Client: The target is L-rhamnose mutarotase: MWEWPRVSKSIAQVLDLQNDPEIIAKYEEYHRNVWPEVIDALKGIGIERMEIFRIGNHLFMYCTVPDNFDPRLDFQSYTSSKRAEEWNDLMSTFQQKVPEAEESDWWTPMSLAFDSKWFE

The starting nanobody, numbered sequentially like the target, is: QVQLQESGGGLVQPGGSLRLSCAASGFTVSTPRMSWVRQAPGEGREWVSSILSIGATIYYADSVKGRFTIARDNVKNTLYLLMDSLKSDDTAVYYCAKEAAGFLFLPMKIYWGQGTQVTVSS

Computed backbone of the complex, before any changes:
Amino acid sequence: MWEWPRVSKSIAQVLDLQNDPEIIAKYEEYHRNVWPEVIDALKGIGIERMEIFRIGNHLFMYCTVPDNFDPRLDFQSYTSSKRAEEWNDLMSTFQQKVPEAEESDWWTPMSLAFDSKWFE
Amino acid sequence: QVQLQESGGGLVQPGGSLRLSCAASGFTVSTPRMSWVRQAPGEGREWVSSILSIGATIYYADSVKGRFTIARDNVKNTLYLLMDSLKSDDTAVYYCAKEAAGFLFLPMKIYWGQGTQVTVSS
């Protein structure tokens, strides 16, 4: 049986937490019990999977989205949600920009440096 | 849906005091980073003060330290700027601002009020 392959792309971003053990612990506690409205919005815009990794006060976000995903268009309904805006406001109190961030960035995009599929 | 409405400006003599208010709607004033920013005639916007929710951290520009106090009232959902020992250099339109952190790929956004005029003159 022949099927069209599913095509996805990866997005990676970095952000720091304030370097305070209590703030870091609270941030992680919130992410063990994320508000349902935030999860529903992520699913609704087509995010297939999102992971956030931490070492010290450094965060690394990695997510998988469909190849045709457009963050500016698909995120519009999420950012208009009152509950989602409240979550963003709350999360920002734990966070700070990385030194590499541009003036308008919060999460800072990372460049793809290597993909083993380049050699296939 | 985020709206900010400043009030409390006016004409005051040097050495006088004013209290500015910023009524917020569409969000809870205690959660985001909130700021006061001013703009004198013919000049760019100058940051005055910010209040952050975590740690109750408060920052002031050097030009207003010791004279101005930022505060917020969660019951009234209002941000305040208490200004004492006013000088002619404090004459400006004062704006309330809400910082909305960018979510993932989206840039940061700043919501501004319409401003309230403060004039300090003899």

Consultant: Every structure and effect on binding here is a computational prediction, not a measurement.

Client: Is it true, as my colleague thinks, that the proline 32 to tyrosine variant binds more poorly than the starting nanobody?

Consultant: Yes, predicted binding is weaker. Pro32 in the binder's CDR1 rests against target Asp89, whereas the tyrosine variant has no reliable bound arrangement. The large ring may crowd this spot. The starting design remains the current lead.

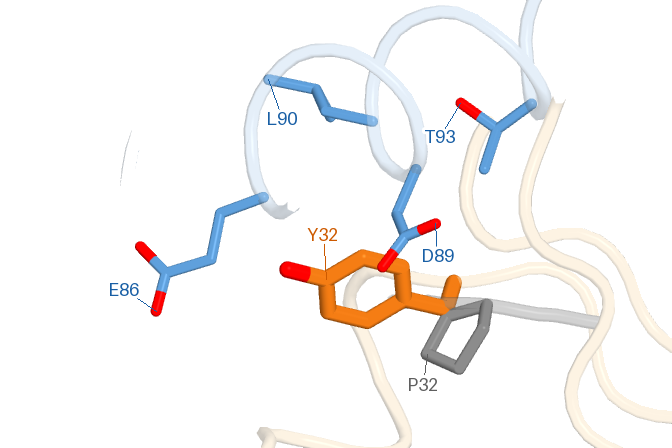
Proline 32 to tyrosine, with the old side chain gray, the new one orange, and target residues including Asp89 and Leu90 blue. Here and below, any dashes link polar atoms that lie close in one sampled model; the text follows the consensus of the predictions, so the two can differ.

Client: Does glycine 26 to glutamate enhance binding?

Consultant: No, it is predicted to reduce binding. Gly26 in CDR1 only grazes target Lys82. Glutamate could in principle pair with lysine, but this variant cannot be placed with confidence, so the contacts leave the loss unexplained.

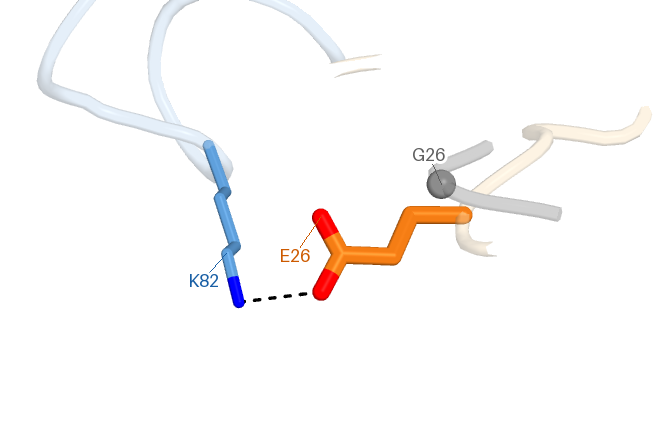
Glycine 26 to glutamate beside target Lys82.

Client: We are deciding which designs to keep. Should alanine 101 to glutamine bind worse than the current lead?

Consultant: Yes, it is expected to bind worse. Ala101 in CDR3 lies against target Trp106, and with glutamine the binding geometry becomes uncertain. A methyl group probably fits beside that ring better than a long polar side chain.

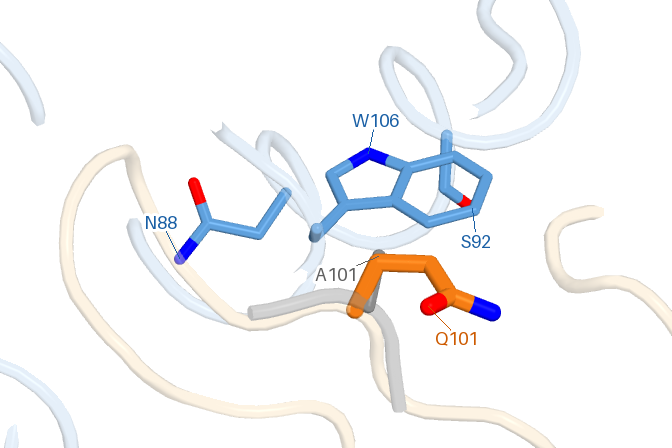
Alanine 101 to glutamine near target Asn88, Ser92 and Trp106.

Client: Rank glycine 55 to methionine against the current lead: which binds more strongly?

Consultant: The variant is predicted to be stronger and becomes the current lead. Gly55 in CDR2 has no lasting contact, while methionine reaches target Glu22 and Ile23, plausibly burying more nonpolar surface. Binder Leu52 also gains contact with target Thr93.

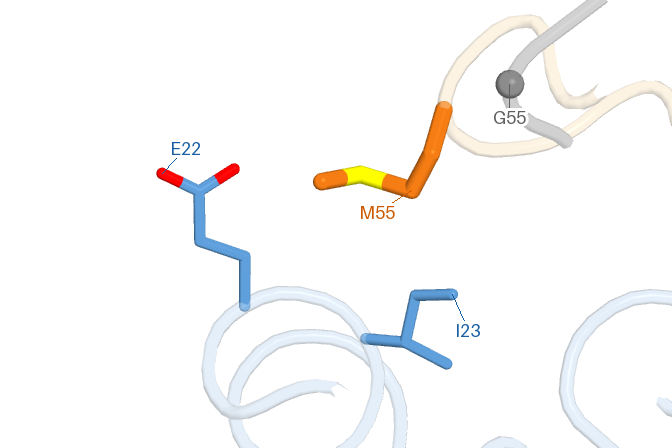
Glycine 55 to methionine beside target Glu22 and Ile23.

Client: Is the variant combining proline 32 to histidine and threonine 57 to isoleucine a stronger binder?

Consultant: No, it is modelled as weaker and is dropped. In the current lead, Pro32 meets target Asp89, and Thr57 in CDR2 has no consistent partner. The variant yields no convincing complex. Another ring at position 32 could be responsible, but the two effects cannot be separated.

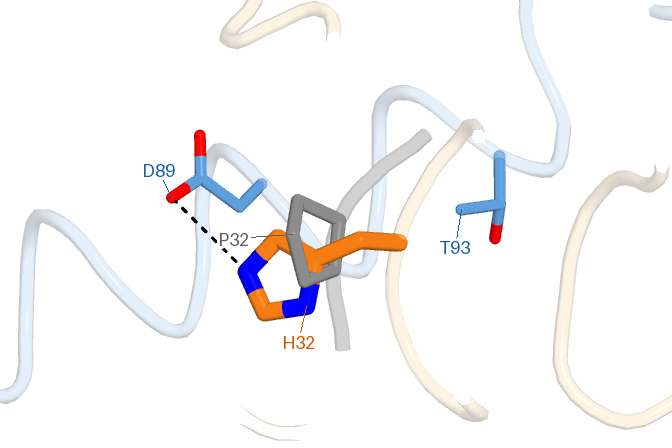
Proline 32 to histidine near target Asp89 and Thr93.

Client: My colleague thinks leucine 104 to glutamine weakens binding. What is your opinion?

Consultant: The prediction agrees. Leu104 in CDR3 nestles among target Met50, Met61 and Phe75, while its backbone hydrogen-bonds to target Gln13. Glutamine gives no dependable placement, probably because burying a polar amide among those hydrophobic side chains is costly. Leucine stays.

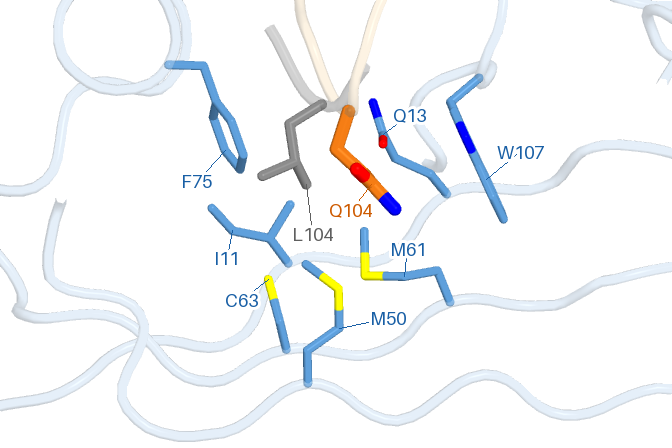
Leucine 104 to glutamine among target Gln13, Met50, Met61 and Phe75.

Client: Does serine 53 to glycine enhance binding?

Consultant: Yes, it enhances predicted binding and is carried forward. Ser53 in CDR2 hydrogen-bonds to target Thr93, which glycine only brushes. However, binder Ile54 trades target Phe94 for Tyr30, and binder Met55 picks up Phe94. Binder Thr31 loses contact with target Asp89, and binder Ala101 loses a backbone hydrogen bond to target Asn88. Glycine may let the loop seat its hydrophobic residues well enough to outweigh those losses.

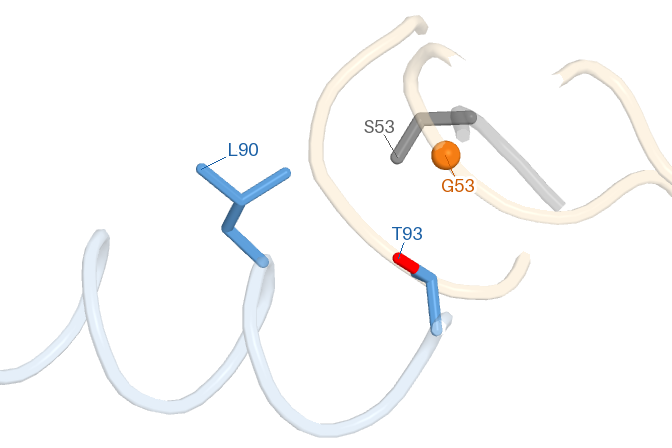
Serine 53 to glycine near target Leu90 and Thr93.

Client: For our shortlist, should arginine 33 to glutamine bind worse than the current lead?

Consultant: Yes, far worse in the prediction. Arg33 in CDR1 hydrogen-bonds to the backbone of target Ser92 and Gln95 and lies along Ser92 and Thr93. Glutamine merely skims Thr93, apparently too short to replace it. Binder Tyr59 also loses its hydrogen bond to target Gln18, although binder Ala101 regains its bond to target Asn88.

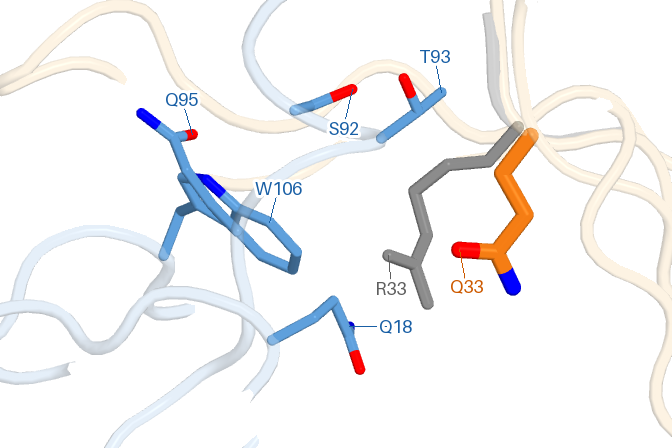
Arginine 33 to glutamine near target Ser92, Thr93 and Gln95.

Client: Which binds more strongly, tyrosine 59 to histidine or the current lead?

Consultant: Neither; they are predicted to be equivalent, so tyrosine stays. Tyr59 in CDR2 hydrogen-bonds to target Gln18, while histidine makes no persistent contact. That bond seems to contribute little.

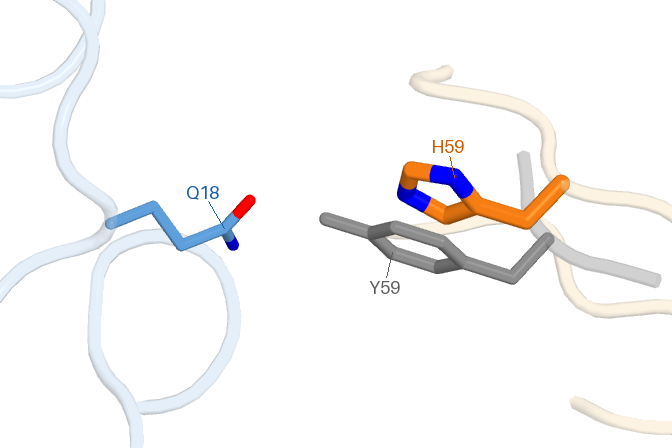
Tyrosine 59 to histidine near target Gln18.

Client: Is the threonine 57 to histidine variant a stronger binder?

Consultant: No, computed binding is about the same, and threonine stays. Histidine leans on target Ile23, which threonine scarcely reaches, but binder Met108 loses contact with target Lys97. The changes may offset each other, or both may be minor.

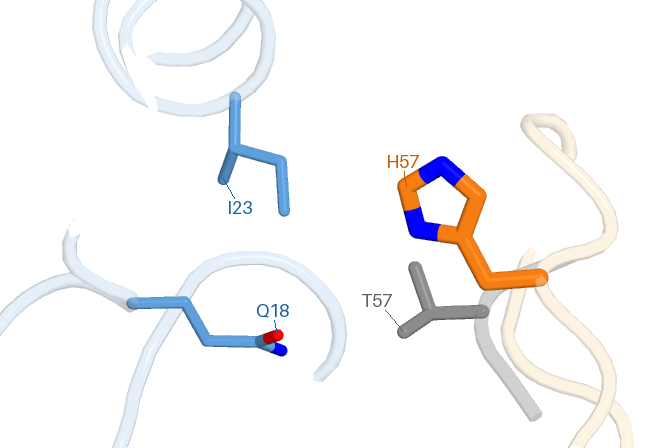
Threonine 57 to histidine near target Gln18 and Ile23.

Client: My colleague expects poorer binding from tyrosine 59 to valine together with glycine 102 to leucine. Do you agree?

Consultant: Yes, predicted binding is far poorer. In the current lead, Tyr59 bonds to target Gln18, and Gly102 in CDR3 lightly touches target Trp106 and Trp107. The variant has no trustworthy bound structure. Since the Gln18 bond looks dispensable, leucine may fit badly, but neither substitution is tested alone.

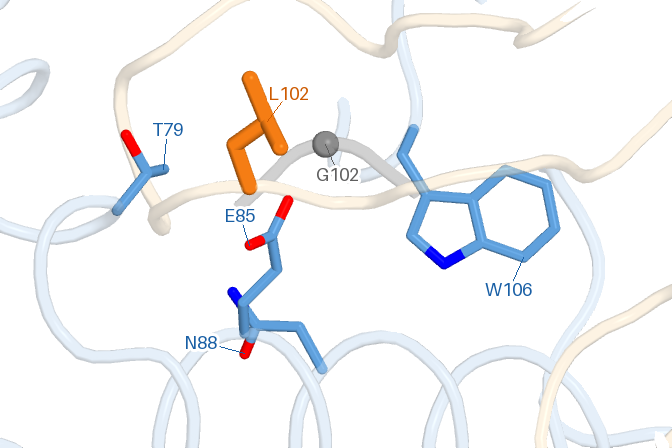
Glycine 102 to leucine, laid onto the earlier design's pose, near target Thr79, Glu85 and Trp106.

Client: Does proline 32 to serine enhance binding?

Consultant: Yes, modelled binding improves, making this the current lead. Proline presses on target Asp89, whereas serine only grazes Asp89 and Thr93. Binder Ile54 recovers target Phe94, and the backbone of binder Ala101 again bonds to target Asn88. A small, less rigid residue may help the surrounding loops settle.

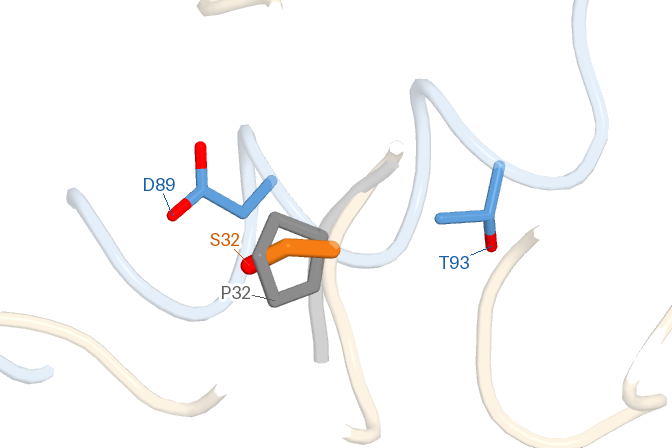
Proline 32 to serine near target Asp89 and Thr93.

Client: Before we decide on methionine 108 to glutamate, should it bind worse than the current lead?

Consultant: No, it is expected to bind about equally, so methionine stays. Both residues at this CDR3 position touch target Ser104 and form a backbone-to-backbone hydrogen bond with it. Glutamate gives up contact with target Asp105 and adds a salt bridge to target Lys97, while binder Ile54 gains target Lys26. The cost of stripping water from the charges may cancel the bridge's benefit.

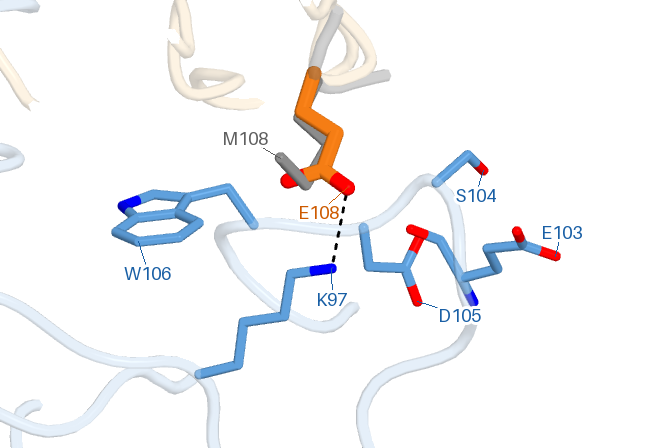
Methionine 108 to glutamate near target Lys97, Ser104 and Asp105.

Client: How does tyrosine 59 to alanine plus glycine 102 to tyrosine rank against the current lead?

Consultant: The variant is predicted to bind more strongly, and both substitutions are kept. Alanine gives up the bond to target Gln18. Where glycine just brushes target Trp106 and Trp107, Tyr102 lies against target Thr79 and Glu85 and hydrogen-bonds to Glu85. A ring with a polar tip may suit this patch better than leucine, though its contribution is not isolated.

Nearby, binder Phe103 gains target Trp107, and binder Leu104 exchanges target Met50 for Ile11 and Cys63. Binder Arg33 loses its bond to target Gln95.

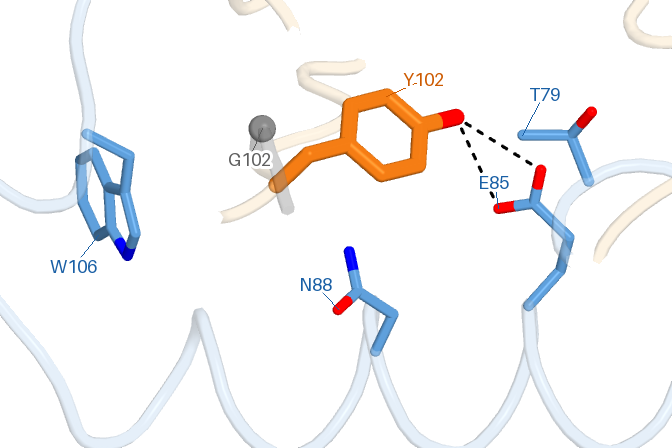
Glycine 102 to tyrosine near target Thr79, Glu85 and Trp106.

Client: Does serine 32 to aspartate with leucine 104 to tyrosine make a stronger binder?

Consultant: No, it is predicted to be far weaker, with no credible bound arrangement. Binder Ser32 sits by target Asp89, which could repel aspartate. Binder Leu104 fills a pocket of target Ile11, Ile47, Met61, Cys63, Phe69 and Phe75, where tyrosine may be too bulky or polar. Either or both could be responsible.

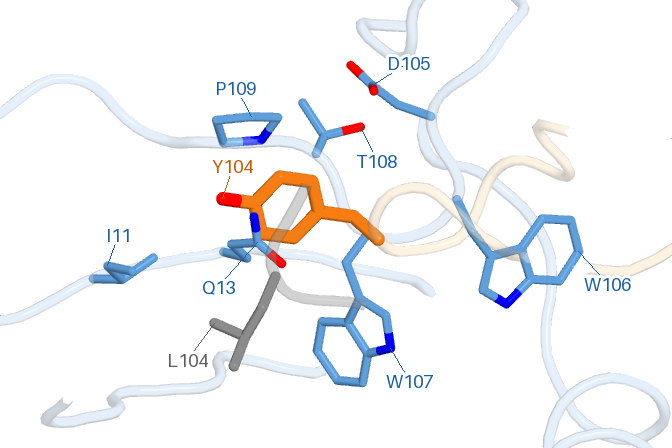
Leucine 104 to tyrosine, laid onto the earlier design's pose, near target Ile11, Gln13 and Trp107.

Client: Is my colleague right that methionine 108 to arginine binds more poorly?

Consultant: Yes, according to the prediction. Binder Met108 touches target Lys97, Ser104, Asp105 and Trp106. Arginine keeps the backbone bond to Ser104 and adds a hydrogen bond to the backbone of target Glu103, but brings positive charge close to Lys97. Repulsion and lost packing probably outweigh the new bond. Binder Leu104 also loses target Phe75.

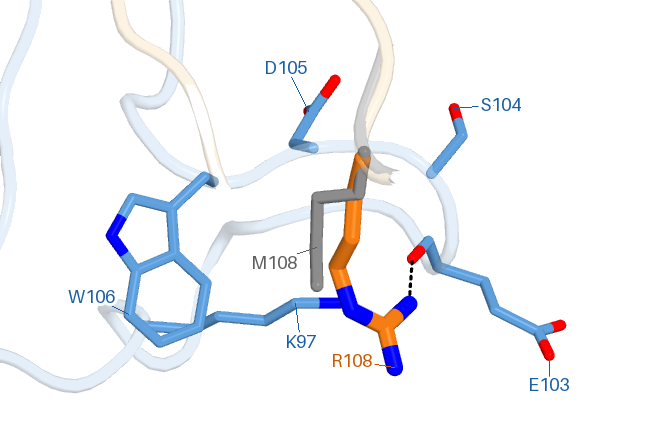
Methionine 108 to arginine near target Lys97, Glu103 and Ser104.

Client: Does combining serine 32 to arginine with phenylalanine 103 to tyrosine enhance binding?

Consultant: No, it greatly reduces predicted binding. Arginine turns serine's light touch on target Asp89 into a salt bridge. In CDR3, Phe103 contacts target Leu42, Met50, Phe75, Tyr78 and Trp107; tyrosine keeps Tyr78 and Trp107, meets Asn88 and hydrogen-bonds to Trp87. Binder Arg33 regains its bond to target Gln95, but binder Thr31, Ala101 and Tyr102 lose theirs to target Leu90, Asn88 and Glu85, respectively. The hydroxyl may displace the ring, or arginine may shift CDR1; the pair leaves that open.

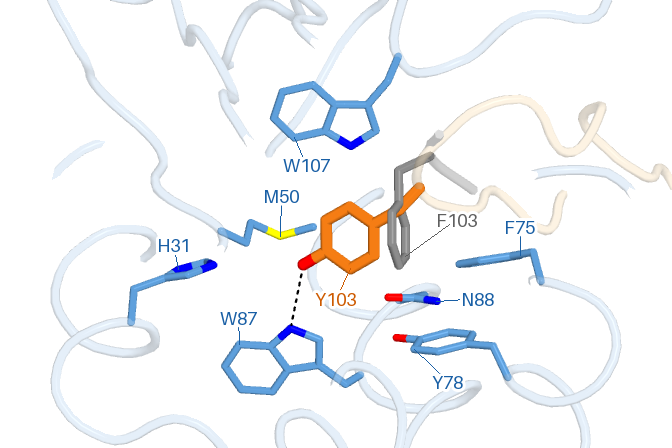
Phenylalanine 103 to tyrosine among target Met50, Phe75, Tyr78, Trp87 and Trp107.

Client: Which design is best overall?

Consultant: The one carrying proline 32 to serine, serine 53 to glycine, glycine 55 to methionine, tyrosine 59 to alanine and glycine 102 to tyrosine. It is predicted to bind far better than the start, with a confidently modelled interface.

Its sequence is: QVQLQESGGGLVQPGGSLRLSCAASGFTVSTSRMSWVRQAPGEGREWVSSILGIMATIAYADSVKGRFTIARDNVKNTLYLLMDSLKSDDTAVYYCAKEAAYFLFLPMKIYWGQGTQVTVSS

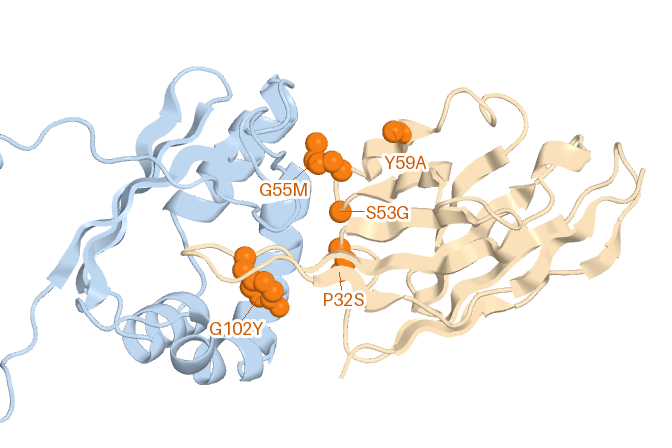
The final complex, with the target pale blue, the binder pale orange and side chains that differ from the start as orange spheres.

Client: What does this target want from a binder?

Consultant: The predictions favor a hydrophobic CDR3 core, with Phe103 and Leu104 filling the pocket around target Phe75, flanked by binder Phe105 and Leu106. Around that core, they favor a small Ala101, Tyr102 reaching target Glu85 (seen only alongside Ala59), and methionine or glutamate at 108. Binder Lys98 forms a salt bridge with target Asp89, though no variant tests it.

In CDR1, they favor a small serine at 32 and a long arginine at 33 to reach the target's backbone. In CDR2, they favor glycine at 53 beside hydrophobic Ile54 and Met55, which cover the patch around target Phe94. Binder positions 57 and 59 appear more tolerant.

They argue against glutamine at binder positions 33, 101 or 104, glutamate at 26, a bulky ring at 32 and positive charge at 108. Tyrosine at 103 or 104 and leucine at 102 are suspect, though only from paired substitutions. An added hydrogen bond or salt bridge does not by itself improve predicted binding, especially when hydrophobic packing is lost.